# Substitutions in a minibinder against the protease Prp

The target was Prp, the ribosomal processing cysteine protease of Candidatus Hepatoplasma crinochetorum. The binding site was a largely helical surface, with small and hydrophobic residues at its centre and charged ones near its rim.

Target sequence: MIFINFYKNKQQEFIKFKIKGHADLNKDDLKNKLICAGCSAIIFGTVNSLDNLDHNNCQILIKDNLIEINILKITIQNQILLKGLYYSLSTLQEDNYDNIKIKIG

Starting minibinder, 78 residues: SSMSISEFIRLSARASRAFFRALEELSEEVAEELVAKQIAIHASFFEEYAESGGEGGEEAIEELRRLFREAYEEVRSR

Backbone model:
Amino acid sequence: MIFINFYKNKQQEFIKFKIKGHADLNKDDLKNKLICAGCSAIIFGTVNSLDNLDHNNCQILIKDNLIEINILKITIQNQILLKGLYYSLSTLQEDNYDNIKIKIG
Amino acid sequence: SSMSISEFIRLSARASRAFFRALEELSEEVAEELVAKQIAIHASFFEEYAESGGEGGEEAIEELRRLFREAYEEVRSR
């Protein structure tokens, strides 16, 4: 199962994104491999855009089975990009509810 | 039941619309470059699994590029 967490401050601004378990699905069957590929593609696309548009205000950690995006300073760029990330992953989740859990907390 | 790679690619293109809107809102000038990178990233992740789907995998990857371009053009045109 893929666990996705978005974290907001008291002003409802995104301050952190975390995904865990996305590598655990990619080797067992085609559906799970596709779910992992889709999640990874959306996340790395977001990371690429943050690096291009808001490099100095975000800290990105990539490990085997964990990706984190930490917002160091709130900007219009990182808030719009994280909102886009949230809606993209939520769309993917709607047809894959058994494999993707998204929390805001 | 199993989902074909083509069905998942259509889902991924739909999911990417929100991201493409975000790119266009922030920077029209570089949005096309970043969309092209997004499409390449998607293709790279799905390429490994295209043949394992057994349902026209290479054709599905070519369709990925078309569907993602269509999704971006729809976002651009309002």
């Amino acid at each position: 199962m893929i666990f996705i967490n978005f974290y907001k401050n008291k002003q409802q601004e995104f301050i952190k994104f975390k995904i865990k378990g996305h590598a655990d699905l990619n080797k067992d069957d085609l559906k799970n491999k596709l779910i992992c590929a889709g999640c990874s593609a959306i996340i790395f696309g977001t990371v690429n855009s943050l690096d291009n548009l808001d490099h100095n205000n975000c800290q990105i950690l990539i490990k085997d089975n964990l990706i984190e995006i930490n917002i160091l300073k709130i900007t219009i760029q990182n808030q719009i990009l994280l909102k886009g990330l949230y809606y993209s992953l939520s769309t993917l989740q709607e047809d894959n509810y058994d494999n993707i859990k998204i929390k805001i907390g | 039941s199993s989902m074909s790679i083509s069905e998942f690619i259509r889902l991924s293109a739909r999911a990417s619309r929100a991201f493409f809107r975000a790119l266009e809102e922030l920077s029209e000038e570089v949005a096309e470059e970043l969309v092209a990178k997004q499409i390449a990233i998607h293709a790279s992740f799905f390429e490994e699994y295209a043949e394992s789907g057994g349902e026209g995998g290479e054709e599905a990857i070519e369709e990925l590029r078309r569907l993602f371009r269509e999704a971006y053009e729809e976002v651009r045109s309002r």

Binding was never measured; all structures and outcomes here came from a structure prediction model.

The binder initially presented two helices. The first ran from target Leu34 past Leu92 and Ser88 to Ile80, and the second returned from target Leu53 across Gly45 and Ala41 to Lys33. Each trial made one substitution in the parent sequence, meaning the best design up to that point.

## Trial 1: L26A

Binder Leu26, in the loop between these helices, lay against target Leu53, Gln77, Ile80 and Leu81. In silico, the L26A variant's affinity fell far below the parent's. No reliable binding mode emerged, possibly because alanine was too short to cover this mostly hydrophobic patch.

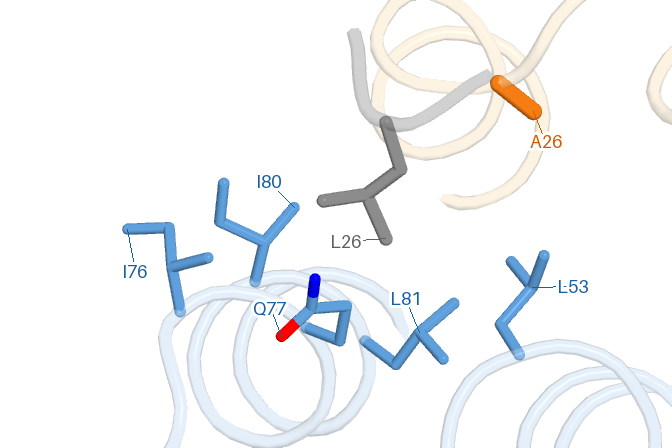
L26A laid onto the parent's pose, with the old side chain gray, the new one orange, and target Leu53, Gln77, Ile80 and Leu81 blue. The close-ups each come from a single predicted structure, whose polar contacts are dashed; only those that persist from model to model count as bonds in the text.

## Trial 2: F19L

Binder Phe19, on the first helix, rested on target Gly45 and Thr46. The F19L variant was predicted to bind much like the parent and was not kept. Leucine instead met target Ile42, Gly84 and Ser88, with a backbone hydrogen bond to the last, while binder Gln38 gained a hydrogen bond to target Ser49. These contacts may have offset the missing ring.

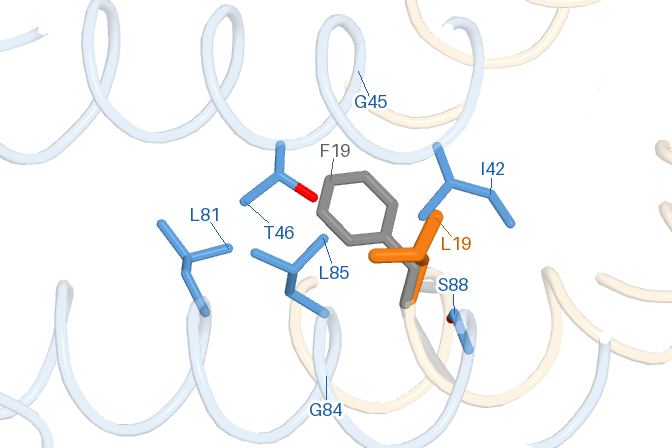
F19L with target Ile42, Gly45, Thr46, Gly84 and Ser88.

## Trial 3: A15P

Binder Ala15, midway along the first helix, touched target Ser88 and Thr91 and made a backbone hydrogen bond to that serine. A15P severely compromised predicted affinity. The binder could not be placed with confidence. Proline lacks an amide hydrogen and probably distorted the helix where it lay close to the target.

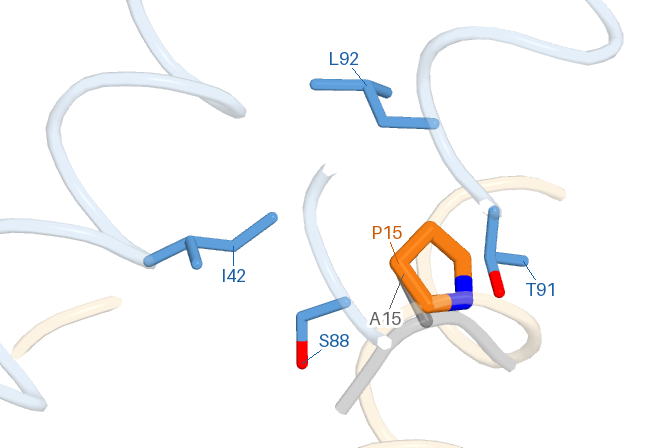
A15P beside target Ile42, Ser88, Thr91 and Leu92.

## Trial 4: L23R

Binder Leu23, late in the first helix, only grazed target Ser49 and Leu81. Set against the parent, L23R was expected to bind far more weakly. No dependable complex formed. The sparse original contacts did not explain this, though a charge here might have upset packing between the binder's own helices.

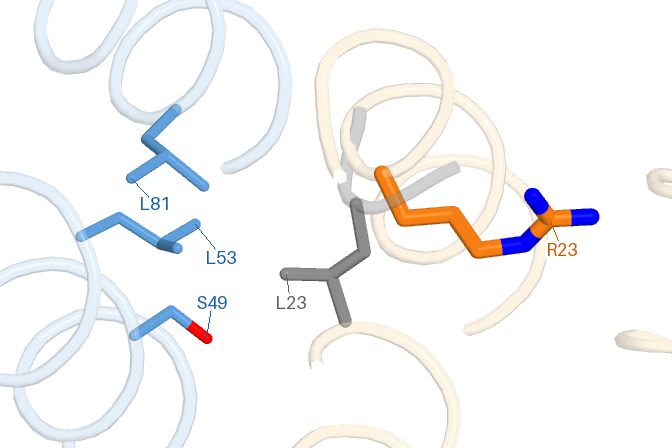
L23R laid onto the parent's pose, near target Ser49, Leu53 and Leu81.

## Trial 5: K37I

Binder Lys37, on the second helix, scarcely reached target Asn48. With K37I, modelled target engagement improved, and the variant became the parent sequence.

Isoleucine settled against target Asn52. Binder Val30 reached target Leu53, and binder Glu25 formed a salt bridge with target Lys83. Binder Phe19 traded target Gly45 and Thr46 for Gly84, while binder Ala22 left target Ile80. Replacing a flexible, charged side chain with a compact hydrophobic one may have helped both helices reseat.

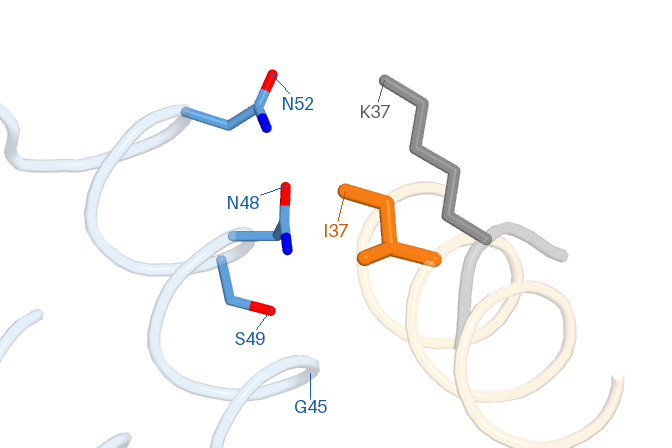
K37I with target Gly45, Asn48, Ser49 and Asn52.

## Trial 6: Q38W

Binder Gln38, on the second helix, touched target Gly45 and hydrogen-bonded to its backbone. The computed affinity of Q38W rose above the parent's, and it was carried forward with K37I.

Tryptophan gave up the hydrogen bond but covered target Ile42 as well as Gly45. Binder Phe19, Leu34 and Ile41 gained contacts with target Thr46, Asn52 and Asn48, respectively. Glycine leaves a hollow on a helix surface, which the broad indole ring plausibly filled better than glutamine.

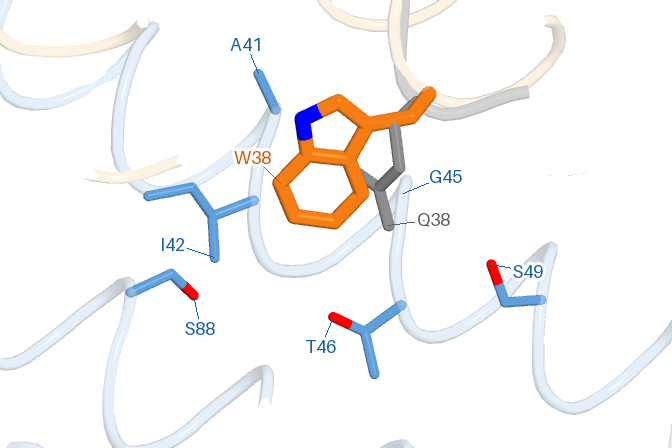
Q38W among target Ala41, Ile42, Gly45 and Thr46.

## Trial 7: H42V

Binder His42, a turn further along, contacted target Ala41 and Ile42. The H42V variant was a much weaker binder than the parent in the model. Its placement was uncertain; short, branched valine may have lacked both the ring's reach and its flat shape.

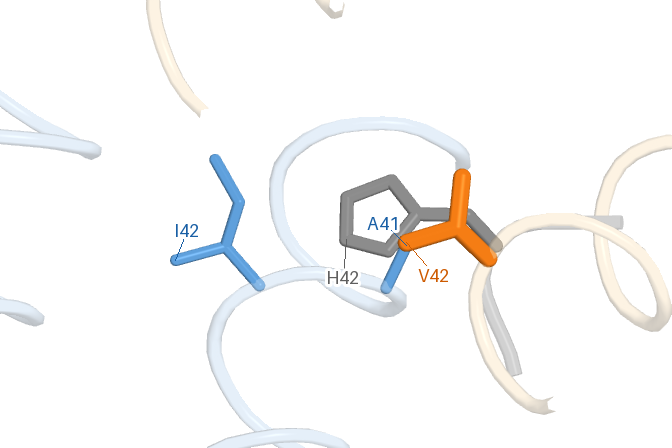
H42V next to target Ala41 and Ile42.

## Trial 8: S12W

Binder Ser12, on the first helix, had no consistent contact with the target. S12W sharply reduced predicted affinity. Yet tryptophan reached target Ile35, Gly38, Ile42 and Leu92 and hydrogen-bonded to the glycine's backbone. These gains did not explain the outcome, though so much bulk may have strained a close fit.

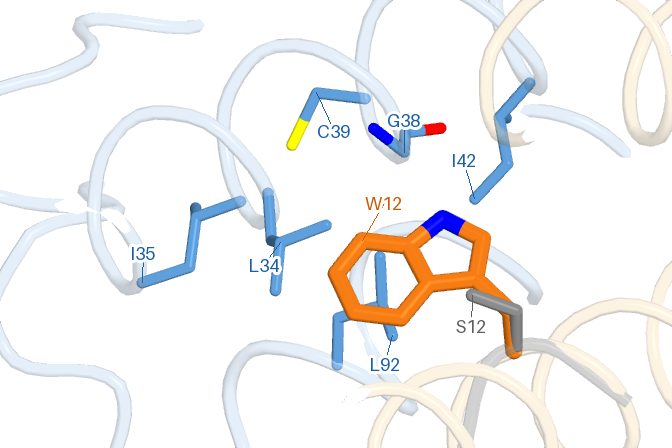
S12W with target Ile35, Gly38, Ile42 and Leu92.

## Trial 9: F19L

In the K37I/Q38W parent, binder Phe19 lay against target Thr46, Leu81 and Gly84. Compared with this parent, F19L was predicted to bind far less tightly. Leucine kept only target Gly84, and binder Leu34 lost target Asn52 and Leu53. The reseated interface apparently depended on the ring, so a previously tolerated substitution had become costly.

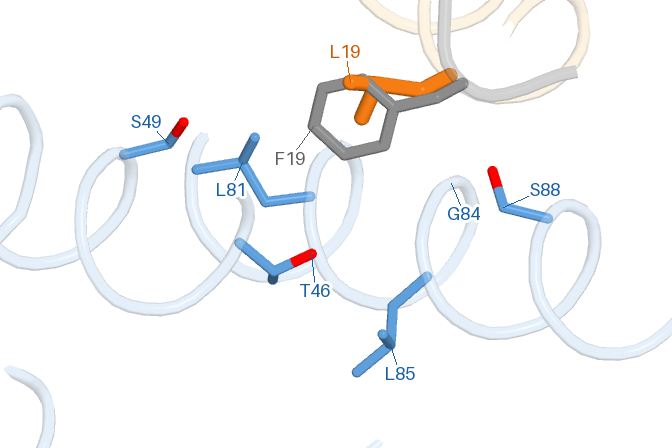
F19L near target Thr46, Leu81 and Gly84.

## Trial 10: F19Y

Binder Phe19, still touching target Thr46, Leu81 and Gly84, was next changed to tyrosine. Modelled engagement was comparable to the parent's, and phenylalanine stayed. Tyrosine retained only Gly84 of those target contacts but added a hydrogen bond to target Ser49. The preserved ring, perhaps helped by that bond, seemed to supply what leucine could not in this parent.

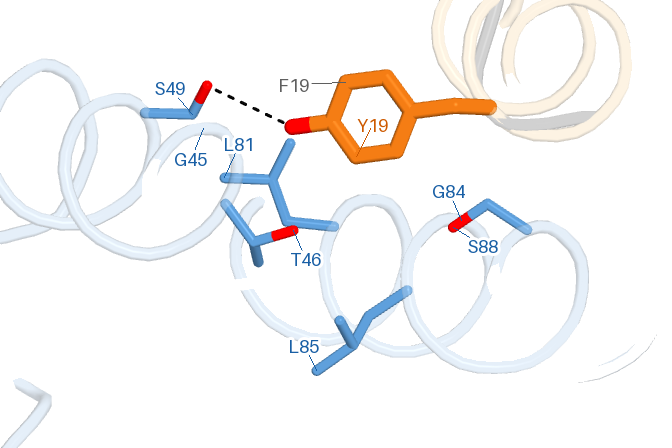
F19Y with target Thr46, Ser49, Leu81 and Gly84.

## Trial 11: I41N

Binder Ile41, on the second helix, nestled among target Ala41, Phe44, Gly45 and Asn48. In silico, affinity declined steeply with I41N. Asparagine kept target Gly45 and hydrogen-bonded to Asn48, but lost Ala41 and Phe44. The polar bond probably could not repay the loss of central hydrophobic packing.

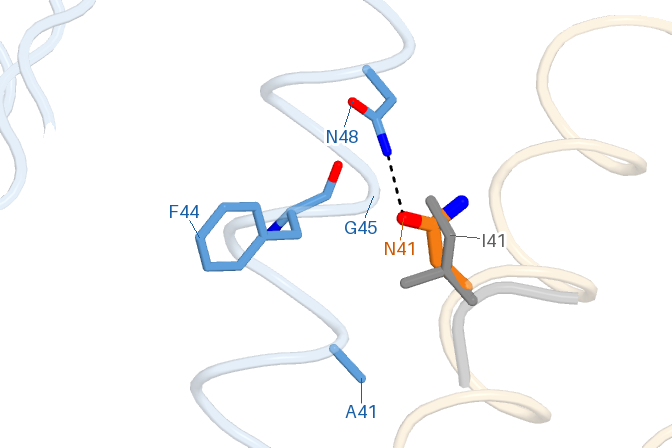
I41N facing target Ala41, Phe44, Gly45 and Asn48.

## Trial 12: L26A

Binder Leu26 now contacted target Leu53 and Ile80 from the loop. The L26A variant was again predicted to be a far weaker binder than its parent. It had no convincing bound position, suggesting that the gains on the second helix could not replace this hydrophobic anchor.

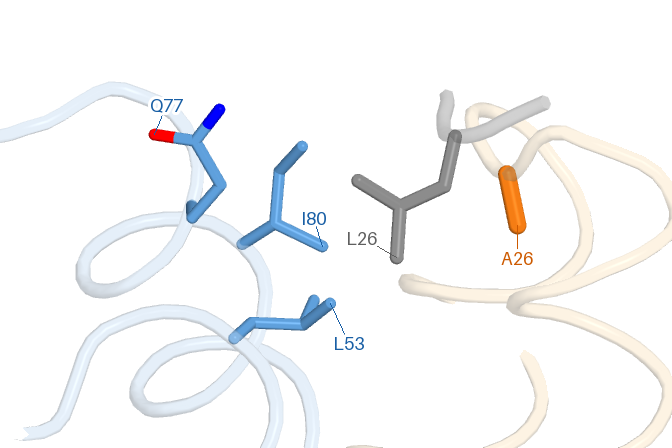
L26A laid onto the parent's pose, with target Leu53, Gln77 and Ile80.

## Trial 13: R14H

Binder Arg14, on the first helix, leaned on target Thr91 and formed a salt bridge with target Asp95. R14H lowered computed affinity. Histidine lost the salt bridge and only brushed the threonine, while binder Ala15 lost its packing against target Ser88. Being shorter and mostly uncharged, histidine was presumably a poor partner for the aspartate.

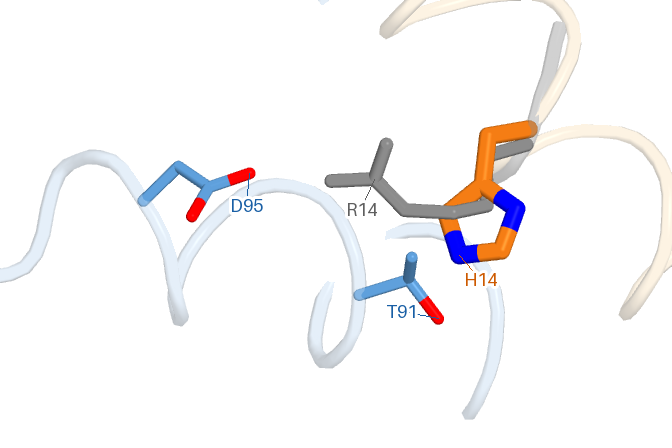
R14H beside target Thr91 and Asp95.

## Trial 14: E25D

Binder Glu25, ending the first helix, touched target Ile80 and paired with target Lys83. E25D and the parent were expected to bind about equally, so glutamate remained. Aspartate kept the isoleucine contact without the salt bridge, suggesting that this charge pair contributed little.

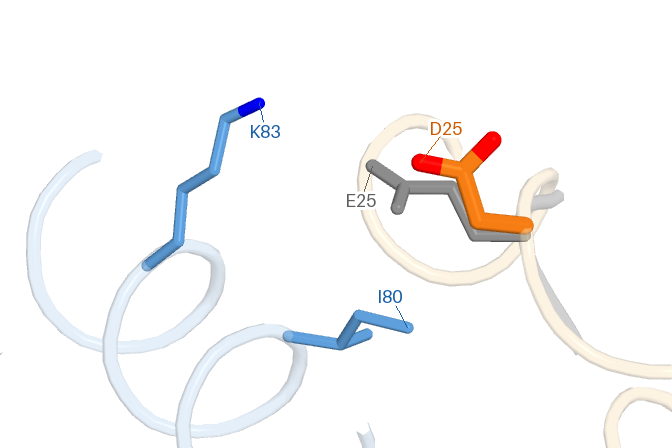
E25D with target Ile80 and Lys83.

## Trial 15: Y49V

Binder Tyr49, late in the second helix, rested on target Lys33, Leu34 and Ala37. Predicted engagement improved with Y49V, which joined the parent sequence. Valine kept target Lys33 and Leu34, while binder Phe45 took up the contact with target Ala37. The smaller side chain may have let this end of the helix sit more snugly.

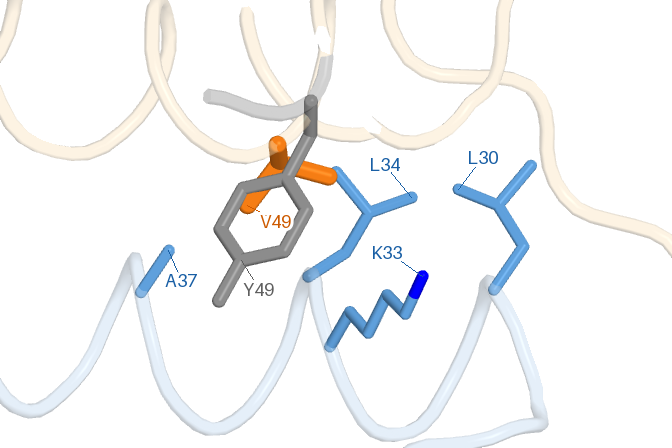
Y49V near target Leu30, Lys33, Leu34 and Ala37.

## Trial 16: E25R

Binder Glu25 still touched target Ile80 and paired with target Lys83. The E25R variant's computed affinity was on par with the parent's, and it was not adopted. Arginine kept target Ile80 but lost the salt bridge, and binder Leu26 and Ile41 lost target Ile80 and Gly45, respectively. Tolerance of a charge reversal again implied that the pair was dispensable.

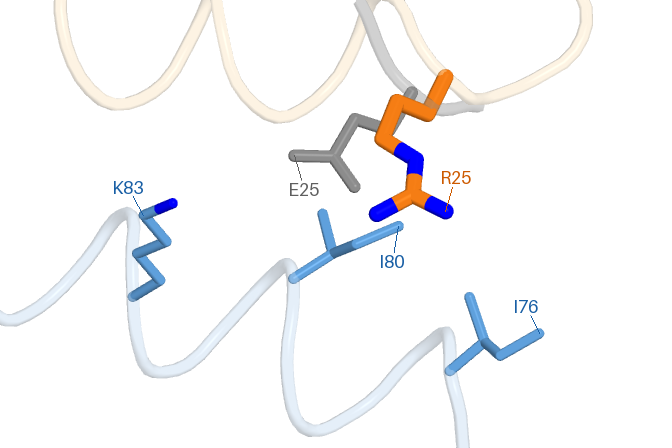
E25R with target Ile76, Ile80 and Lys83.

## K37I/Q38W/Y49V

The best design carried K37I/Q38W/Y49V. It was predicted to bind far better than the starting design, with a confidently modelled interface.

Final sequence: SSMSISEFIRLSARASRAFFRALEELSEEVAEELVAIWIAIHASFFEEVAESGGEGGEEAIEELRRLFREAYEEVRSR

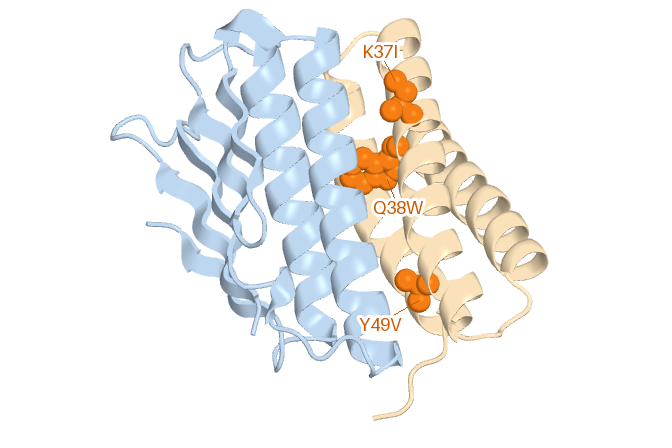
The whole final complex, with the target pale blue, the binder pale orange and the K37I/Q38W/Y49V side chains as orange spheres.

The predictions favored hydrophobic coverage of the target helix around Gly45: isoleucine at binder positions 37 and 41, tryptophan at 38, and valine over tyrosine at 49. They also favored keeping binder His42, an aromatic ring at 19 in the K37I/Q38W background, and leucines at 23 and 26. Binder Phe8, Phe45 and Phe46 lined the interface but were not varied. Of the salt bridges, binder Arg14 with target Asp95 appeared worth preserving, whereas binder position 25 accepted either charge.

On the binder, the predictions disfavored proline at 15, tryptophan at 12, arginine at 23, asparagine at 41, and the shorter side chains tried at 14, 26 and 42. Added contacts alone were a poor guide, and a substitution tolerated in one parent was worth rechecking in the next.